# A nanobody against an acidic surface of ribosomal protein uL18

The binder covered a patch of helices and loops on large ribosomal subunit protein uL18 from Haloarcula marismortui, where aspartates and glutamates surrounded a few hydrophobic side chains. All structures and outcomes here were computed, and none was measured.

Target sequence: ATGPRYKVPMRRRREARTDYHQRLRLLKSGKPRLVARKSNKHVRAQLVTLGPNGDDTLASAHSSDLAEYGWEAPTGNMPSAYLTGLLAGLRAQEAGVEEAVLDIGLNSPTPGSKVFAIQEGAIDAGLDIPHNDDVLADWQRTRGAHIAEYDEQLEEPLYSGDFDAADLPEHFDELRETLLDGDIEL

Starting nanobody sequence: QVQLVESGGGLVQPGGSLRLSCAASGFTFKAFSMTWVRQAPGKGPEWIAVIKPSGKTERTDSTKGRFTISRDNAKNTLYLQMTSLKPEDTALYYCAKTGNYSGKILYRGPGTQVTVSS

Predicted structure:
């Protein structure tokens, strides 16, 4: 942020009622929904629309899909959330989906969280998604720099496998460039 | 199903040149590092060169810069340009799909024989 300008962070004041109002707004939009979900080890992004027999999936990506493009880091962190959103968005573009509204379900809209990293990835893929830039993590956090810095403070490696967390930001950049190459097979 | 098929080997005189090719299918070729490895009779495998998705290359010092790795992503093909060939370059040469970070061989082809002899 610039020095002389101060923005008051907007915390959502409708947590007790946000899911009901958000659900109604999402359904009334008539647009595809970007369904963003997370677990301890993985993230998932789906582009869905309401069809006559329930939700129809137009495109999707799971963080385990990232291995098909050379990802070797863990699949439940901020970098993987962004990349999964990017992959889902690129697949959606191929399927003719140009816009969406974010659907995080009953999760709290916590600024800087993985569900917004998924949204940012889909936006960078080219989907027109209404959003508030204030909820997105800064770029270094999205790249995993905070994870790399934390790992350097530990006596034992943060990750138990063969991947060194210190290498996460560079690995993220490389995978992102691979996915954004316009000739990649999705 | 991942498939790697090498070609371009053969008999060549010392000082000669060869260009090896590796046709790839069954995976997203441009997303992965690709590697050439050779194995001489009675010896273990020797890593030769790698080319990353970015196009960046690394190569073993043991060939003294005589071998150049390249790729054509439009044709899903990996190449090894070999020059100033010596009898000690005689080996089975194979290409491999390797991890971008780990460098581990994920899949390798059956190889093509290079024999350097008078």
């Amino acid at each position: 942020a610039t020095g002389p300008r101060y923005k008051v962070p907007m915390r959502r004041r409708r947590e007790a009622r946000t899911d009901y109002h958000q659900r109604l707004r999402l359904l009334k939009s008539g647009k595809p929904r970007l369904v963003a979900r997370k677990s301890n080890k993985h993230v998932r992004a789906q582009l869905v629309t309401l069809g006559p027999n329930g939700d129809d999936t137009l495109a999707s990506a799971h963080s385990s899909d990232l291995a098909e493009y050379g990802w070797e880091a863990p699949t439940g962190n901020m970098p993987s959330a962004y990349l999964t959103g990017l992959l889902a968005g690129l697949r959606a573009q191929e399927a003719g989906v140009e816009e969406a509204v974010l659907d995080i379900g009953l999760n709290s809209p916590t600024p800087g969280s993985k569900v917004f990293a998924i949204q940012e990835g889909a936006i960078d893929a080219g989907l027109d998604i209404p959003h508030n830039d204030d909820v997105l993590a800064d770029w270094q956090r999205t790249r995993g720099a905070h994870i790399a810095e934390y790992d350097e403070q530990l006596e034992e490696p943060l990750y138990s496998g063969d991947f060194d967390a210190a290498d996460l930001p560079e690995h993220f950049d490389e995978l992102r460039e691979t996915l954004l190459d316009g000739d990649i097979e999705l | 199903q991942v498939q790697l098929v090498e070609s371009g080997g053969g008999l060549v005189q010392p000082g000669g040149s060869l260009r090896l090719s590796c046709a790839a299918s069954g995976f997203t070729f441009k997303a992965f590092s690709m590697t050439w490895v050779r194995q001489a009779p009675g010896k273990g495998p020797e890593w030769i060169a790698v080319i990353k998705p970015s196009g960046k290359t690394e190569r073993t010092d043991s060939t003294k810069g005589r071998f150049t790795i390249s790729r054509d992503n439009a044709k899903n093909t990996l190449y090894l340009q070999m020059t100033s060939l010596k009898p000690e370059d005689t080996a089975l040469y194979y290409c491999a799909k390797t991890g971008n970070y780990s460098g581990k061989i994920l899949y390798r082809g059956p190889g093509t024989q290079v024999t350097v002899s008078s």

Numbering runs sequentially along each chain, with no antibody scheme. Each trial changed the template, meaning the best design up to that point.

## CDR2 and the contact loops CDR1 and CDR3

The first trial, E58Y, replaced a CDR2 glutamate that had no consistent contact with the target. The resulting binder was predicted to bind more weakly than the template, though with some doubt. Tyr58 found no steady partner either, so the contacts did not explain the difference.

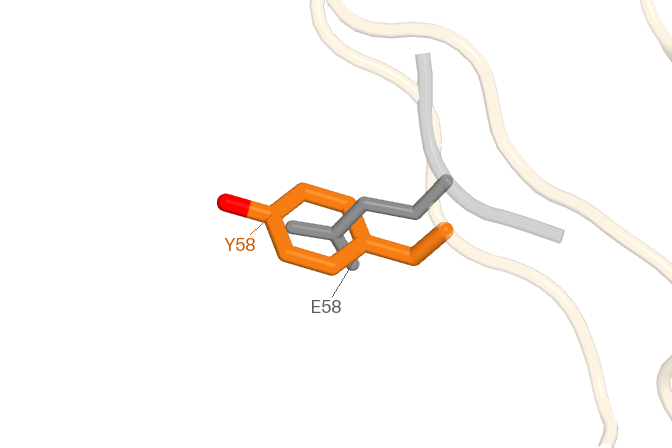
E58Y, with the old side chain in gray and the new in orange; target residues, blue in other close-ups, are too distant to be drawn. Dashes in these pictures mark polar contacts in a single prediction; the text counts only contacts that most of the models share.

Y101F removed the hydroxyl from a CDR3 tyrosine. Tyr101 had rested against target Glu72, Phe163 and Asp167, hydrogen-bonded to Asp167 and the Asp164 backbone, and bonded through its own backbone to Glu72. According to the model, the change greatly diminished binding. The binder could no longer be placed reliably, which suggested that the hydroxyl's hydrogen bonds helped anchor it.

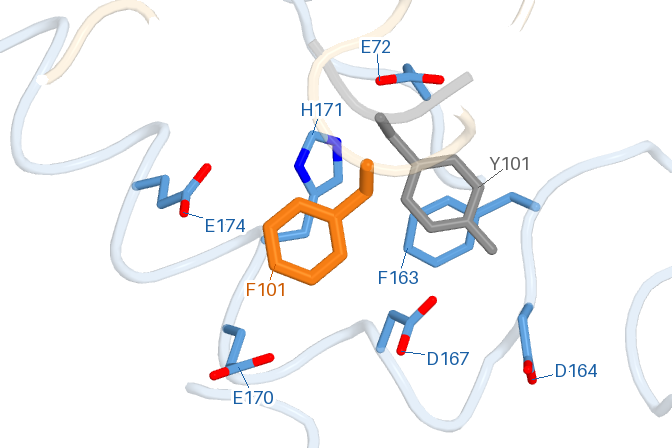
Y101F, shown with target residues including Glu72, Phe163, Asp164 and Asp167.

K30Y put an aromatic ring in CDR1, where Lys30 had formed a salt bridge with target Asp181 and lain against Asp183 and Ile184. It made little difference to predicted binding and was not kept. Tyr30 met target Thr178, Ile184 and Glu185 and hydrogen-bonded to the Glu185 backbone. Binder Thr28 lost target Ile184 but gained a hydrogen bond to the Glu68 backbone, so gains and losses may have cancelled.

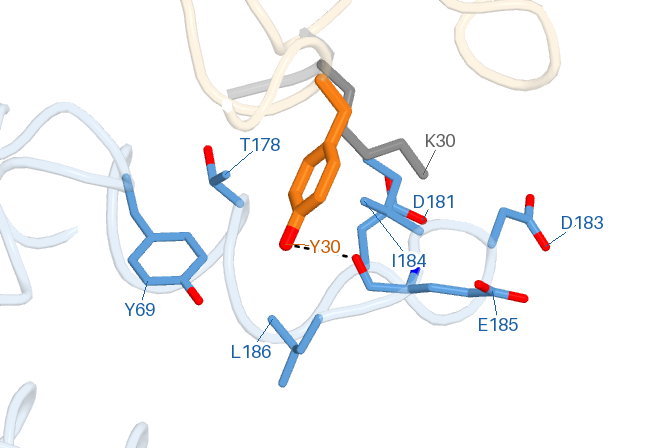
K30Y, shown with target Thr178, Asp181, Asp183, Ile184 and Glu185.

A31H enlarged a CDR1 alanine that sat against target Tyr69. Once it was introduced, the modelled interaction weakened. No dependable pose emerged, perhaps because an imidazole ring could not fit where a methyl group had.

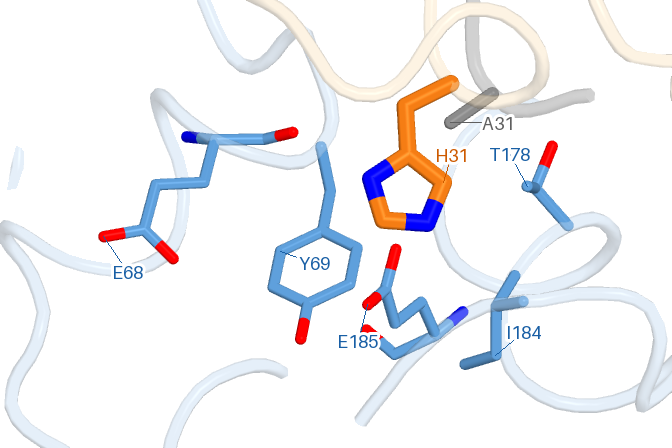
A31H, with nearby target residues including Glu68, Tyr69 and Ile184.

S102N changed a CDR3 serine that hydrogen-bonded to target Glu72 through both backbone and side chain. This binder was predicted to bind far more weakly than the template. Its placement was uncertain, and the longer amide may have been unable to reproduce the short hydroxyl's bonding geometry.

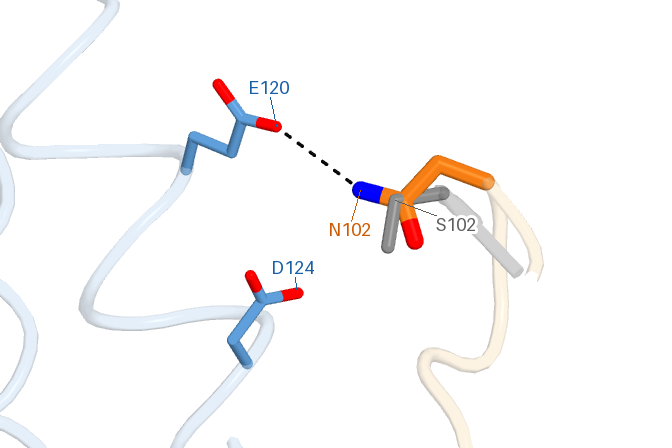
S102N, with the old binder laid onto the new pose and target Glu120 and Asp124 drawn.

Y101H put a smaller, polar ring in place of the tyrosine that engaged target Glu72, Phe163, Asp164 and Asp167. The model indicated a large loss of binding and gave no trustworthy pose. Histidine can donate a hydrogen bond but lacks tyrosine's reach. Taken with Y101F, this implied that the site needed both the ring and a donor at its far end.

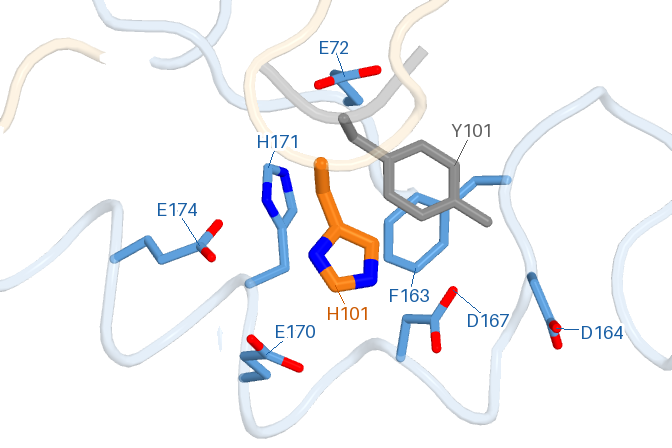
Y101H, with target residues including Glu72, Phe163, Asp164 and Asp167.

## CDR1 against target Tyr69 and the C-terminal stretch

K30Q substituted a neutral amide for the lysine that paired with target Asp181 and touched Asp183 and Ile184. It improved predicted binding and entered the template. Gln30 retained only the Ile184 contact, so the contacts offered no clear reason for the gain.

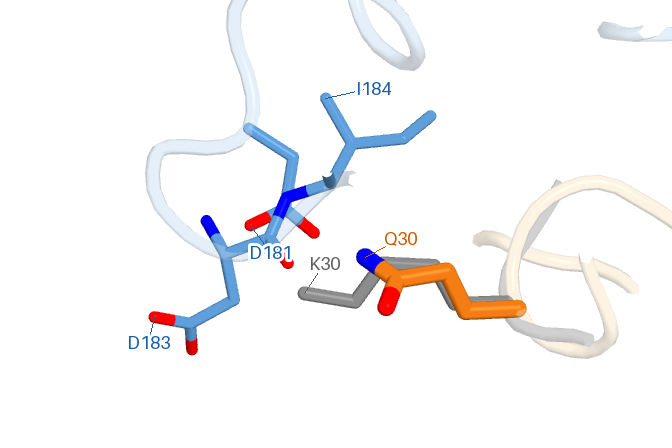
K30Q beside target Asp181, Asp183 and Ile184.

T28V exchanged a hydroxyl for a methyl group on a CDR1 residue lying against target Tyr69 and Ile184. With this change the computed interaction strengthened, and the template became T28V+K30Q. Val28 touched the same residues. It probably suited these hydrophobic neighbours by being less polar while keeping threonine's shape.

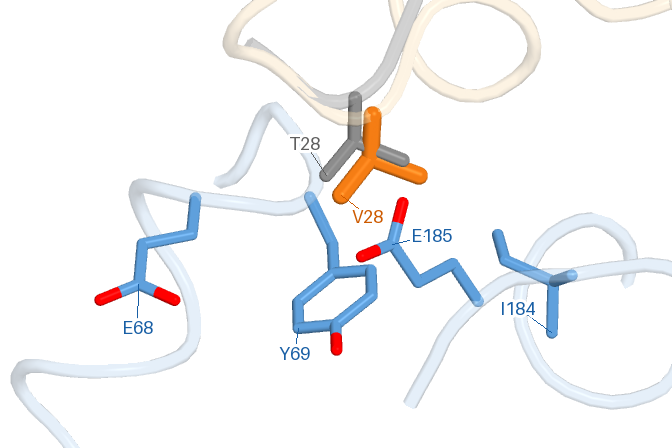
T28V among target Glu68, Tyr69, Ile184 and Glu185.

V28F placed a much larger hydrophobic group at that contact with target Tyr69 and Ile184. The binder was expected to bind far more weakly than the template. It had no reliable pose, suggesting that the site had room for threonine or valine but not for a phenyl ring.

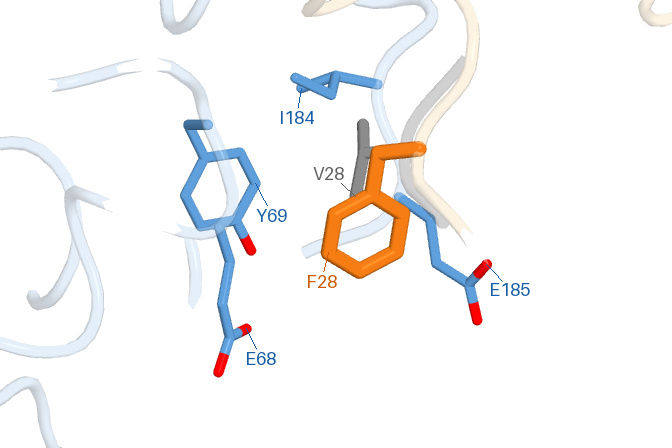
V28F among target Glu68, Tyr69, Ile184 and Glu185.

F32H altered the CDR1 phenylalanine that lay across target Glu68, Tyr69 and Gly70 in this template. By the model's account, it diminished binding. His32 hydrogen-bonded to the Glu68 backbone but lost the packing, which was apparently worth more than the new bond.

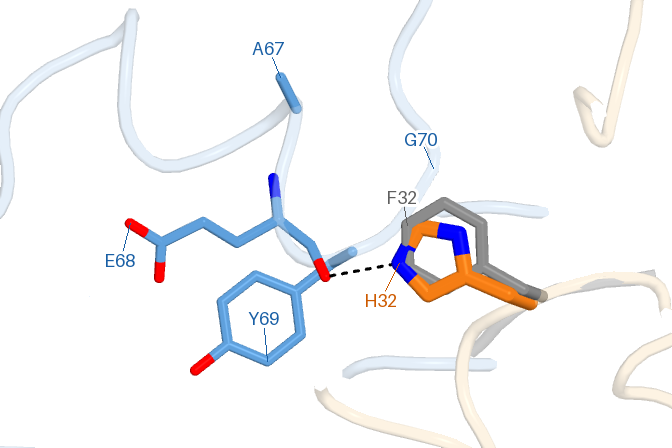
F32H beside target Ala67, Glu68, Tyr69 and Gly70.

Q30K restored the original lysine in place of a glutamine that touched only target Ile184. Predicted binding was about unchanged, and Gln30 stayed. Lys30 contacted target Asp181, Asp183 and Ile184 and regained the Asp181 salt bridge. Glutamine's earlier advantage did not recur alongside binder Val28, so it may have depended on context or on variation between predictions.

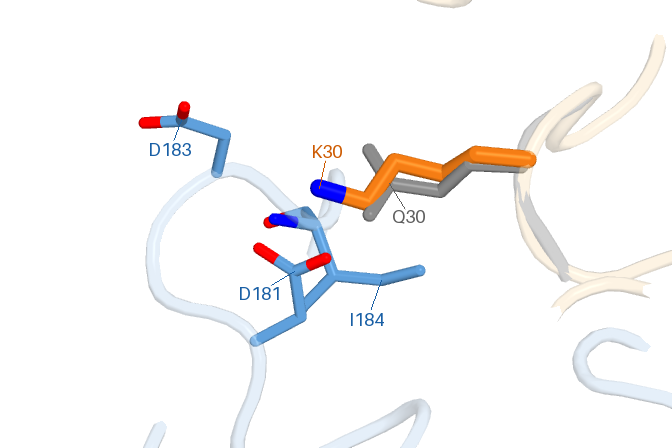
Q30K beside target Asp181, Asp183 and Ile184.

## Around target Asp162, Asp181 and Asp183

K104Y replaced the CDR3 lysine that formed a salt bridge with target Asp162. Once tyrosine was in place, the modelled interaction weakened. Tyr104 only grazed Asp162, while binder Val28 gained contact with target Glu185 and binder Gln30 hydrogen-bonded to the target's Asp181 backbone. Those additions seemingly failed to make up for the lost charge pair.

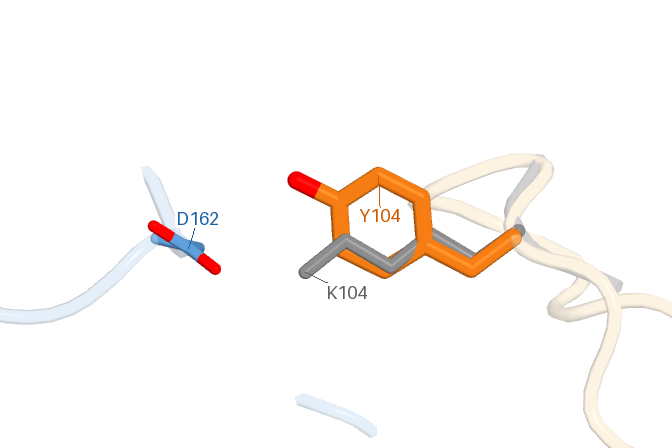
K104Y beside target Asp162.

Q30R put arginine where glutamine had rested on target Ile184. This binder was predicted to bind slightly more strongly than the template, and the change was carried forward. Arg30 formed salt bridges with target Asp181 and Asp183 and lay against Asp183 and Ile184. Its broad guanidinium group may have helped by spanning both carboxylates, whereas lysine had paired only with Asp181.

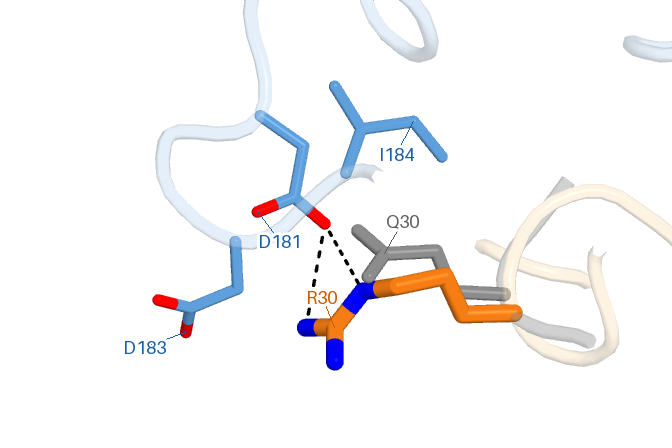
Q30R beside target Asp181, Asp183 and Ile184.

G99K added a long, charged side chain to a CDR3 glycine that only brushed target Glu72. The model pointed to a large drop in binding. Lys99 lay against Glu72 and formed a salt bridge with target Asp162. Binder Asn100 and Tyr101 gained hydrogen bonds to target Glu174 and the His171 backbone, respectively, and binder Arg30 gained packing against target Asp181.

However, Tyr101 lost its backbone bond to target Glu72, Arg30 lost its bridge to target Asp183, and binder Phe32 left target Tyr69. Glycine's small size or flexibility may have allowed both loops to seat together.

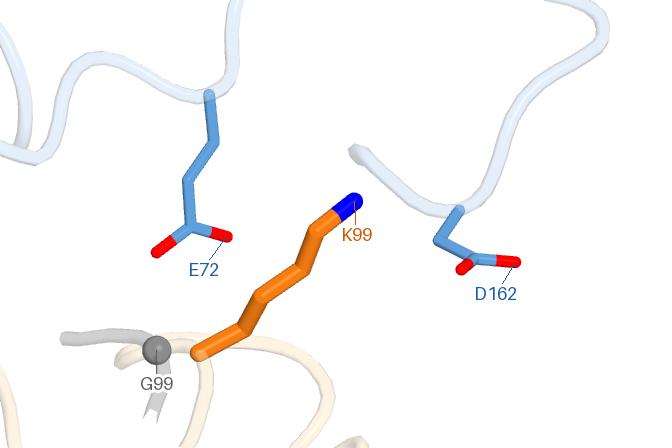
G99K with target Glu72 and Asp162.

## The interface as a whole

The best design was T28V+K30R relative to the start. It was predicted to bind far better than the starting nanobody, and its interface was modelled with confidence.

Final sequence: QVQLVESGGGLVQPGGSLRLSCAASGFVFRAFSMTWVRQAPGKGPEWIAVIKPSGKTERTDSTKGRFTISRDNAKNTLYLQMTSLKPEDTALYYCAKTGNYSGKILYRGPGTQVTVSS

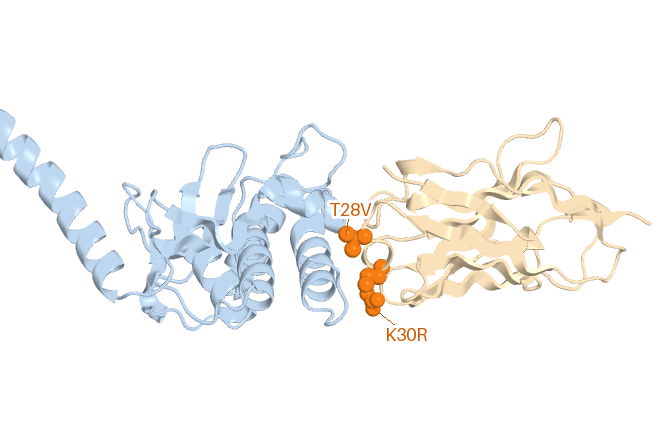
The whole final complex, with the target in pale blue, the binder in pale orange and the changed side chains, Val28 and Arg30, as orange spheres.

In CDR3, the predictions favored keeping the backbone of Asn100, Tyr101 and Ser102 bonded to target Glu72. They preferred tyrosine at 101 to reach target Asp164 and Asp167, a short hydroxyl at 102, a positive charge at 104 facing target Asp162, and glycine at 99.

In CDR1, they favored a compact hydrophobic residue at 28 against target Tyr69 and Ile184, a small residue at 31 and a nonpolar ring at 32. Position 30 tolerated varied side chains, with a slight preference for arginine. The predictions argued against extra bulk at 28, 31 or 99, against histidine in place of the contacting aromatic rings, and against assuming that any added positive charge would help on this acidic surface.